Mutating a minibinder against 5-carboxymethyl-2-hydroxymuconate isomerase

An arginine stands beside acidic side chains on a helix of the bacterial enzyme 5-carboxymethyl-2-hydroxymuconate isomerase. It marks one edge of our target site, a mostly helical surface that also offers several alanines, an asparagine and a methionine. The binder is a 68-residue minibinder that meets this surface with two helices.

The target sequence is: MGAEQNRPCQMPHFIIEAAGALDAPDDRQAAMTIVANVGAAQTFINGDDIKVRLYPCADFLALDGRTSFLHITVRLLAGRTAEQKEMLACALRDALDERFAKIQSISIEICDMDPVSYKKRLA

The starting binder is: QHLSAEDYIALVRVYRRLARRARELGLPEERVEHYRRLAEQSRAGLRRAIERERRADGSGGGFAALLA

Backbone model:
């Protein structure tokens, strides 16, 4: 029972890079909202800790000739299992693929943050 | 602020797929049920989004039949 107080503090940042995609403001808002919903659905994430941001790429190159991609970097405090990370990554990839089928490449990476060097203050 | 009907359709589909994958991977049944519950919650959200969008533009949502 005490473990619930320790589980939700994962401090997740969802960082969306959109190249040749999500040009409409409504599409950017939908992408951020979908990412937040999927993140908050994970039992190891406290939804109140979620921050999502989106960077449209002014310039980009995909050597294989694709003209659009979406990449999400998720930064979480270390301590999640490989299975937890894989399921989150698959959920994000699949939700965005379902919503934005025309984006030619979607990739997700889950990255551990070191709890010693990650600090947060809320006002 | 609210997810659109189209957003919820994507979430319903993904959570159903995750429930199937959790079962295929042999994860504990509580994990399979977790994803099934998320799919159910997203379906309820879809019904609310369809009604919201009908009121806002005076047309019926086309997605209700997909979940019948």

Each mutant is made from the working design, meaning the best sequence so far, and is compared with it. All structures and binding effects here are computed, and only experiments could confirm them.

We begin with L11→V, which is predicted to make binding much weaker. L11 sits on the binder's first helix and rests against target N37, whereas the valine mutant cannot be placed reliably on the target. Valine is also hydrophobic, but it is shorter and less suited to a helix, so it may fail to bridge the gap. We keep leucine.

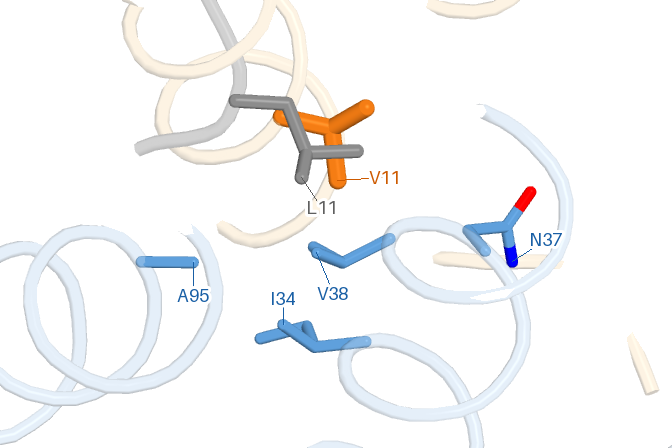
Binder L11→V, with the old side chain in gray, the new one in orange and target I34, N37, V38 and A95 in blue. In every panel, a dashed line is a polar contact in that particular model; the text follows the consensus of the predictions, so the two can differ.

Modelling V14→F suggests far poorer binding to the target. One turn further along the same helix, V14 fits against target A91, D94 and A95. With phenylalanine, no dependable complex emerges. The helices probably approach too closely here to admit an aromatic ring, and valine stays.

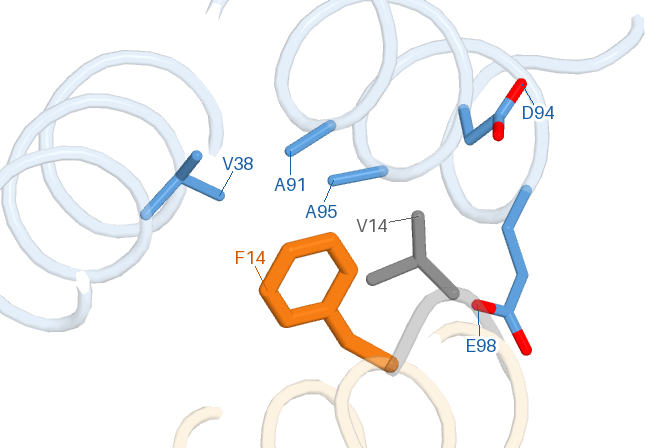
Binder V14→F with target V38, A91, D94, A95 and E98.

For Y15→D, the predicted outcome is a large loss of affinity. Y15, also on the first helix, covers target A41, and the aspartate mutant has no well-defined binding position. A short, charged side chain is presumably a poor substitute for a broad ring over a nonpolar methyl group. The mutation is dropped.

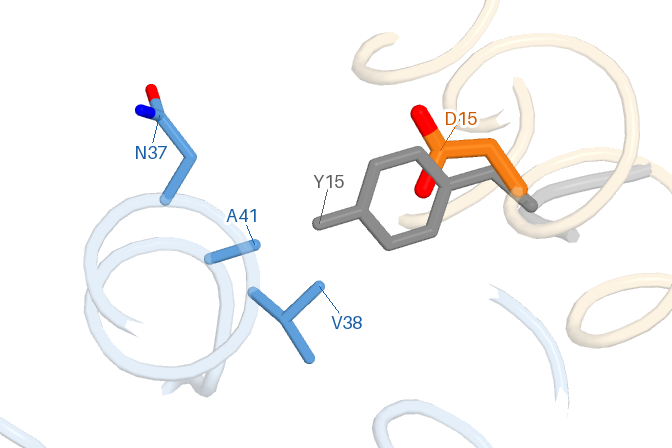
Binder Y15→D with target N37, V38 and A41.

The sequence containing S4→Q is expected to bind about as tightly as the working design. S4 lies in the loop before the first helix and only grazes target R99, while glutamine makes no lasting contact. Exchanging polar residues at this fringe seems to matter little, so we keep serine.

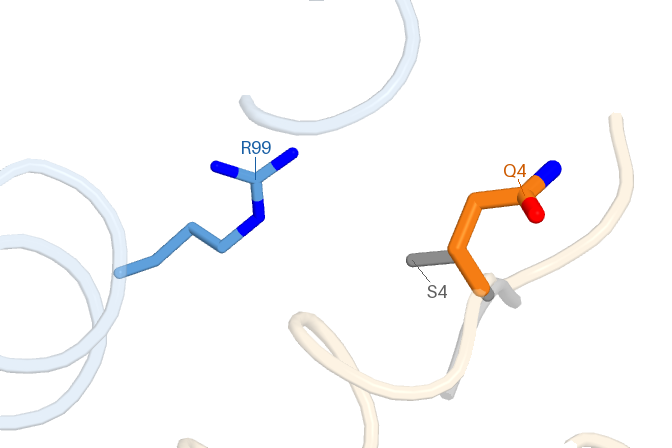
Binder S4→Q with target R99.

R17→V makes computed binding much weaker. From the first helix, R17 forms salt bridges with target D94 and E98. Valine has neither the reach nor the positive charge to do this, and the mutant's placement becomes uncertain. The acidic patch likely needs a basic partner, and R17 remains.

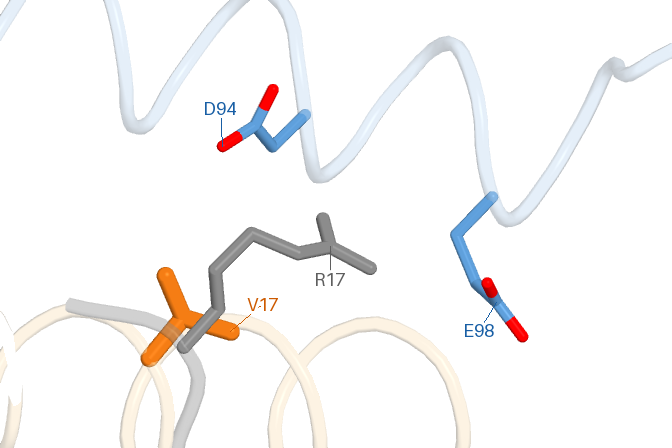
Binder R17→V with target D94 and E98.

Evaluating R31→E suggests far better binding to the target. R31, on the second helix, forms a salt bridge with target E83, whereas glutamate lies against target T43. Nearby contacts shift too: binder L27 leaves target E83 for M87, and binder L25 joins it on that methionine. The charge reversal may let this end of the binder trade an exposed ion pair for better hydrophobic packing. This mutant becomes the working design.

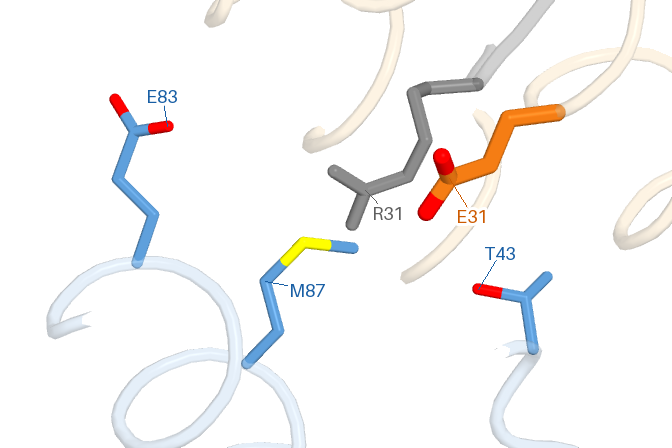
Binder R31→E with target T43, E83 and M87.

The prediction for L18→I is a loss of affinity. L18, on the first helix, touches target M87 and A91. Isoleucine keeps only A91, and binder L25 also loses M87. The two side chains are the same size, so shape is the likely cause: branching nearer the backbone seems to loosen the cluster around the methionine. We retain L18.

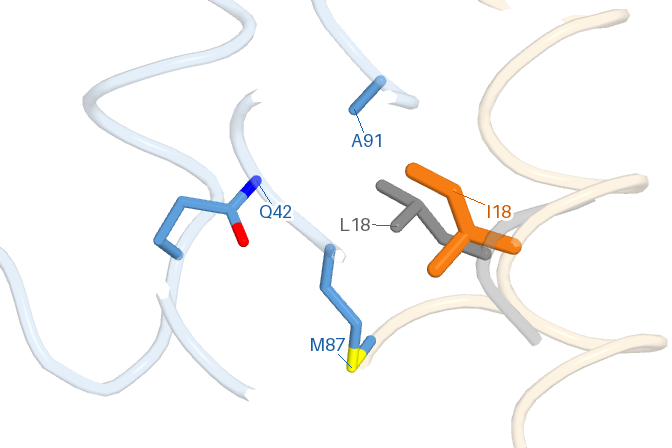
Binder L18→I with target Q42, M87 and A91.

The sequence containing L11→A is predicted to bind much more loosely. Leucine's contact with target N37 gives way to a model with no trustworthy binding arrangement. Alanine favors helices, so poor helix formation cannot readily explain both this result and the valine one. Lost side-chain reach fits both, and leucine stays.

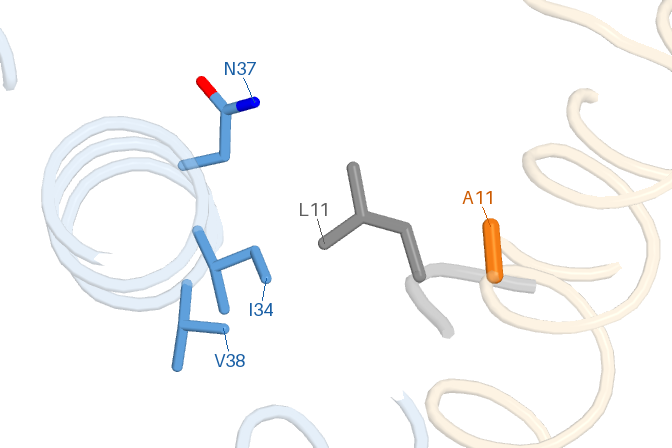
Binder L11→A with target I34, N37 and V38.

H34→K makes modelled binding weaker. On the second helix, H34 hydrogen-bonds to the backbone of target A41 and leans on T43. Lysine preserves the hydrogen bond but gives up the T43 contact, and binder L18 slips off target M87. The flat ring apparently supplies packing that a flexible chain does not, so we keep histidine.

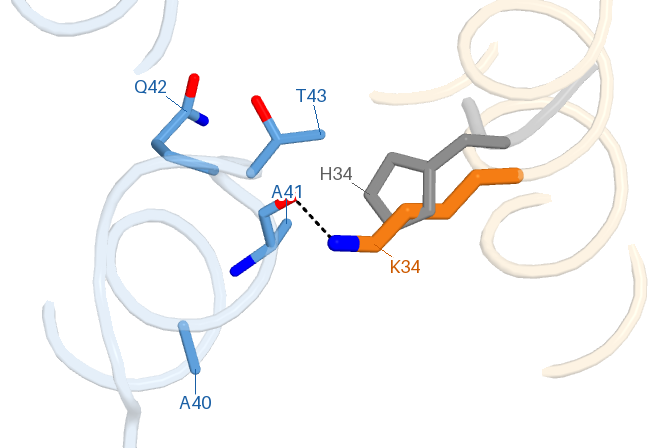
Binder H34→K with target A40, A41, Q42 and T43.

Modelling D7→F points to far poorer binding. Near the start of the first helix, D7 touches target I34 and forms a salt bridge with R99. The phenylalanine mutant finds no convincing position on the target. Lost charge pairing, added bulk or both could be responsible, and the mutation is set aside.

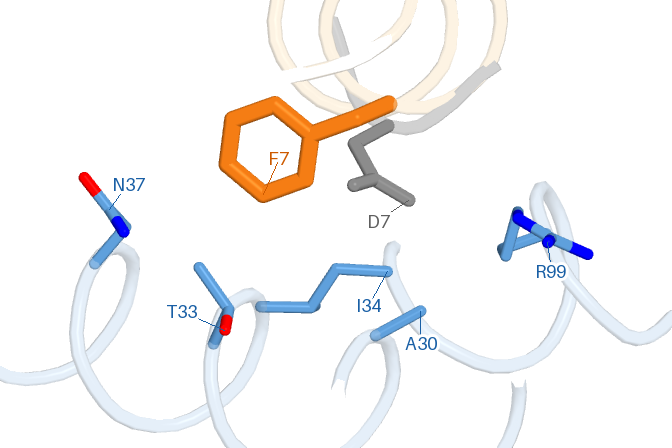
Binder D7→F with target A30, T33, I34, N37 and R99.

For L3→R, the computed outcome is a large drop in affinity. L3, in the binder's opening loop, rests on target T33. Arginine keeps that contact and adds a hydrogen bond to target N37, while binder D7 loses touch with target I34. These modest changes do not explain so large a drop, though they show that a new hydrogen bond guarantees nothing. L3 stays.

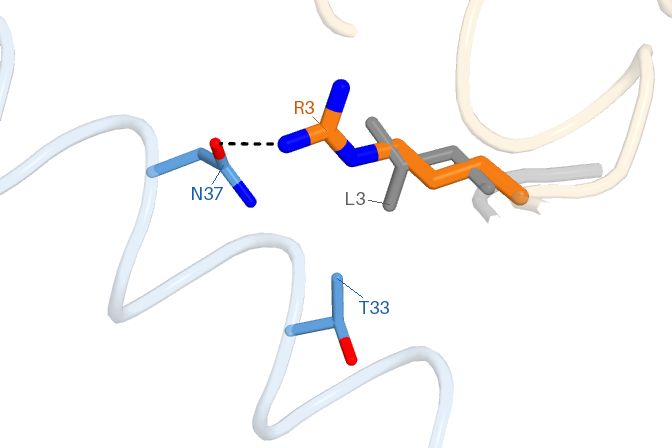
Binder L3→R with target T33 and N37.

The sequence containing L11→N is expected to hold the target far more loosely. Asparagine could in principle hydrogen-bond with target N37, which leucine simply lies against, yet no reliable complex results. Taken with valine and alanine, this suggests that the position needs leucine's combination of length and nonpolar surface. The working design is unchanged.

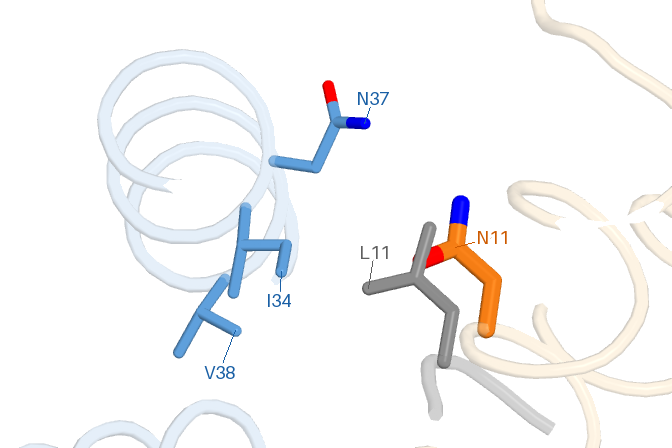
Binder L11→N with target I34, N37 and V38.

D7→Y is predicted to make binding much weaker. Where aspartate meets target I34 and pairs with R99, tyrosine leaves the binder without a settled position. Its hydroxyl evidently does not make up for the problem it probably shares with phenylalanine, a large neutral ring replacing a small acid. We keep D7.

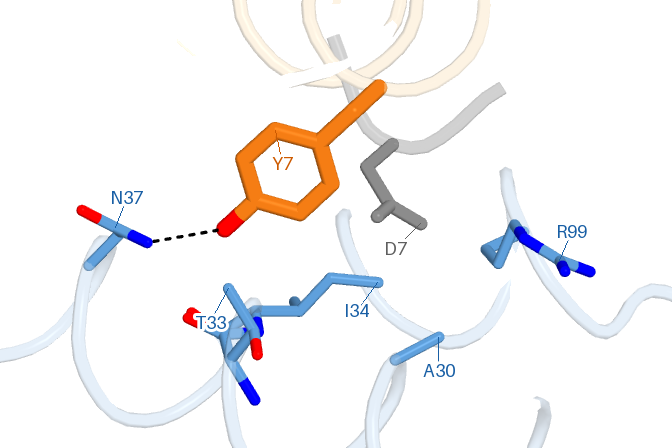
Binder D7→Y with target A30, T33, I34, N37 and R99.

The calculation for E6→A suggests better binding to the target. E6, early in the first helix, both touches target R99 and forms a salt bridge with it. Alanine keeps the contact without the charge pairing, so the contacts alone do not explain the gain. Perhaps the bridge adds little when binder D7 already pairs with R99, while alanine steadies the helix and has no charge to strip of water. E6→A joins R31→E in the working design.

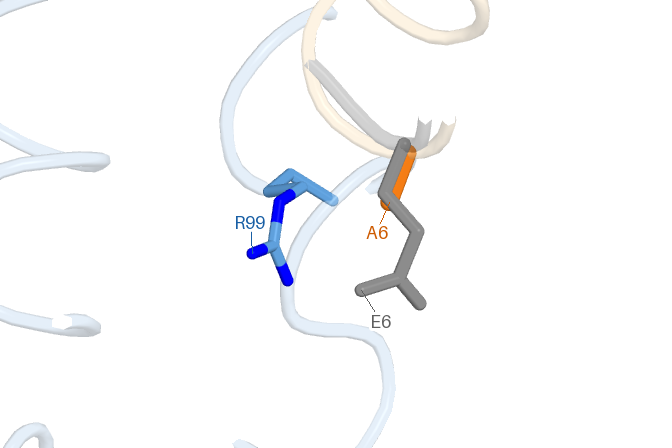
Binder E6→A with target R99.

The predicted result of Y15→G is a large loss of affinity. In the current working design, Y15 covers target A41 and also hydrogen-bonds to the backbone of N37. Glycine holds no contact of its own. Binder Y35 gains contact with target T43, but binder A10 loses target R99, and binder R21 comes near the like-charged target R93. As with aspartate, removing the ring is the probable cause, and glycine may also loosen the helix. Tyrosine stays.

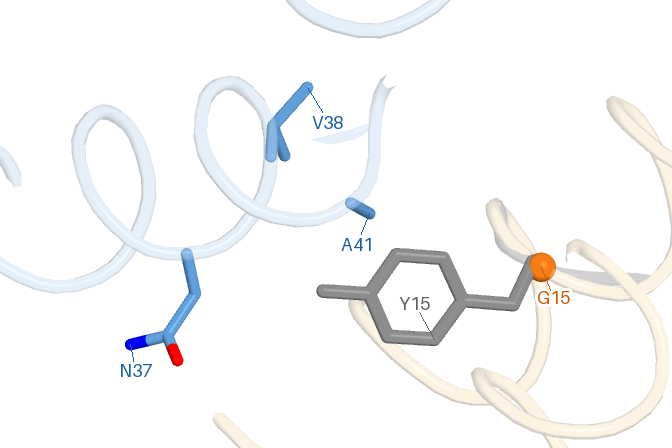
Binder Y15→G with target N37, V38 and A41.

The sequence containing D7→L is computed to bind more loosely. At this stage D7 engages the target only through its salt bridge with R99. Leucine instead nestles against target A30, T33 and I34, and binder A10 parts from R99. All three replacements at position 7 remove the charge and lower predicted affinity, which suggests that this bridge is worth more than added nonpolar contact. We retain aspartate.

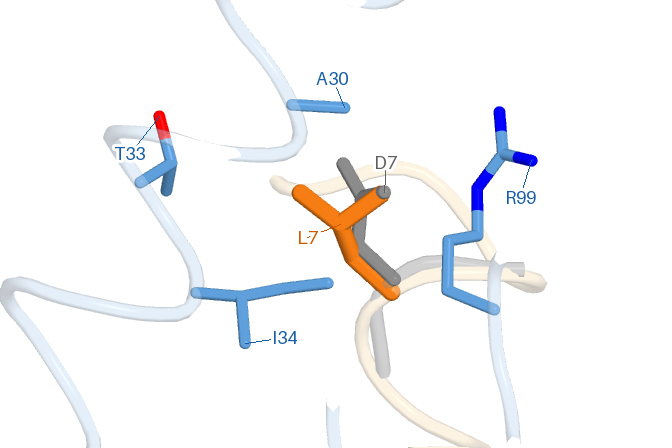
Binder D7→L with target A30, T33, I34 and R99.

The best design overall carries R31→E and E6→A. It is predicted to bind far better than the starting binder, and its interface is modelled with confidence.

Its sequence is: QHLSAADYIALVRVYRRLARRARELGLPEEEVEHYRRLAEQSRAGLRRAIERERRADGSGGGFAALLA

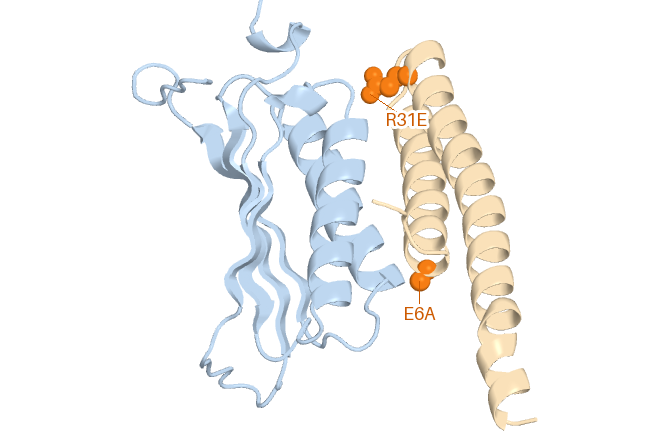
The whole final complex, with the target in pale blue, the binder in pale orange and the side chains from E6→A and R31→E as orange spheres.

Against this target, the predictions favor a first helix with closely fitted side chains: leucine at binder position 11 against target N37, a compact valine at 14 over target A91 and A95, and tyrosine at 15 reaching target A41 and the N37 backbone. Complementary charges flank this core, with a small acid at binder position 7 for target R99 and a long basic residue at 17 for target D94. At binder position 6, alanine is preferred to another acid.

Further along, the predictions favor binder leucines 18, 25 and 27 gathered around target M87, an arrangement that appears with glutamate at 31. In the final model that glutamate hydrogen-bonds to target T43, while binder H34 touches the same threonine and bonds to the backbone of target A41. The changes they discourage are shrinking binder positions 11 or 15, placing aromatic rings at 7 or 14, removing the charges at 7 or 17, and putting arginine at 3. Even isoleucine at 18 or lysine at 34, each of which keeps part of the original contact, is expected to cost affinity.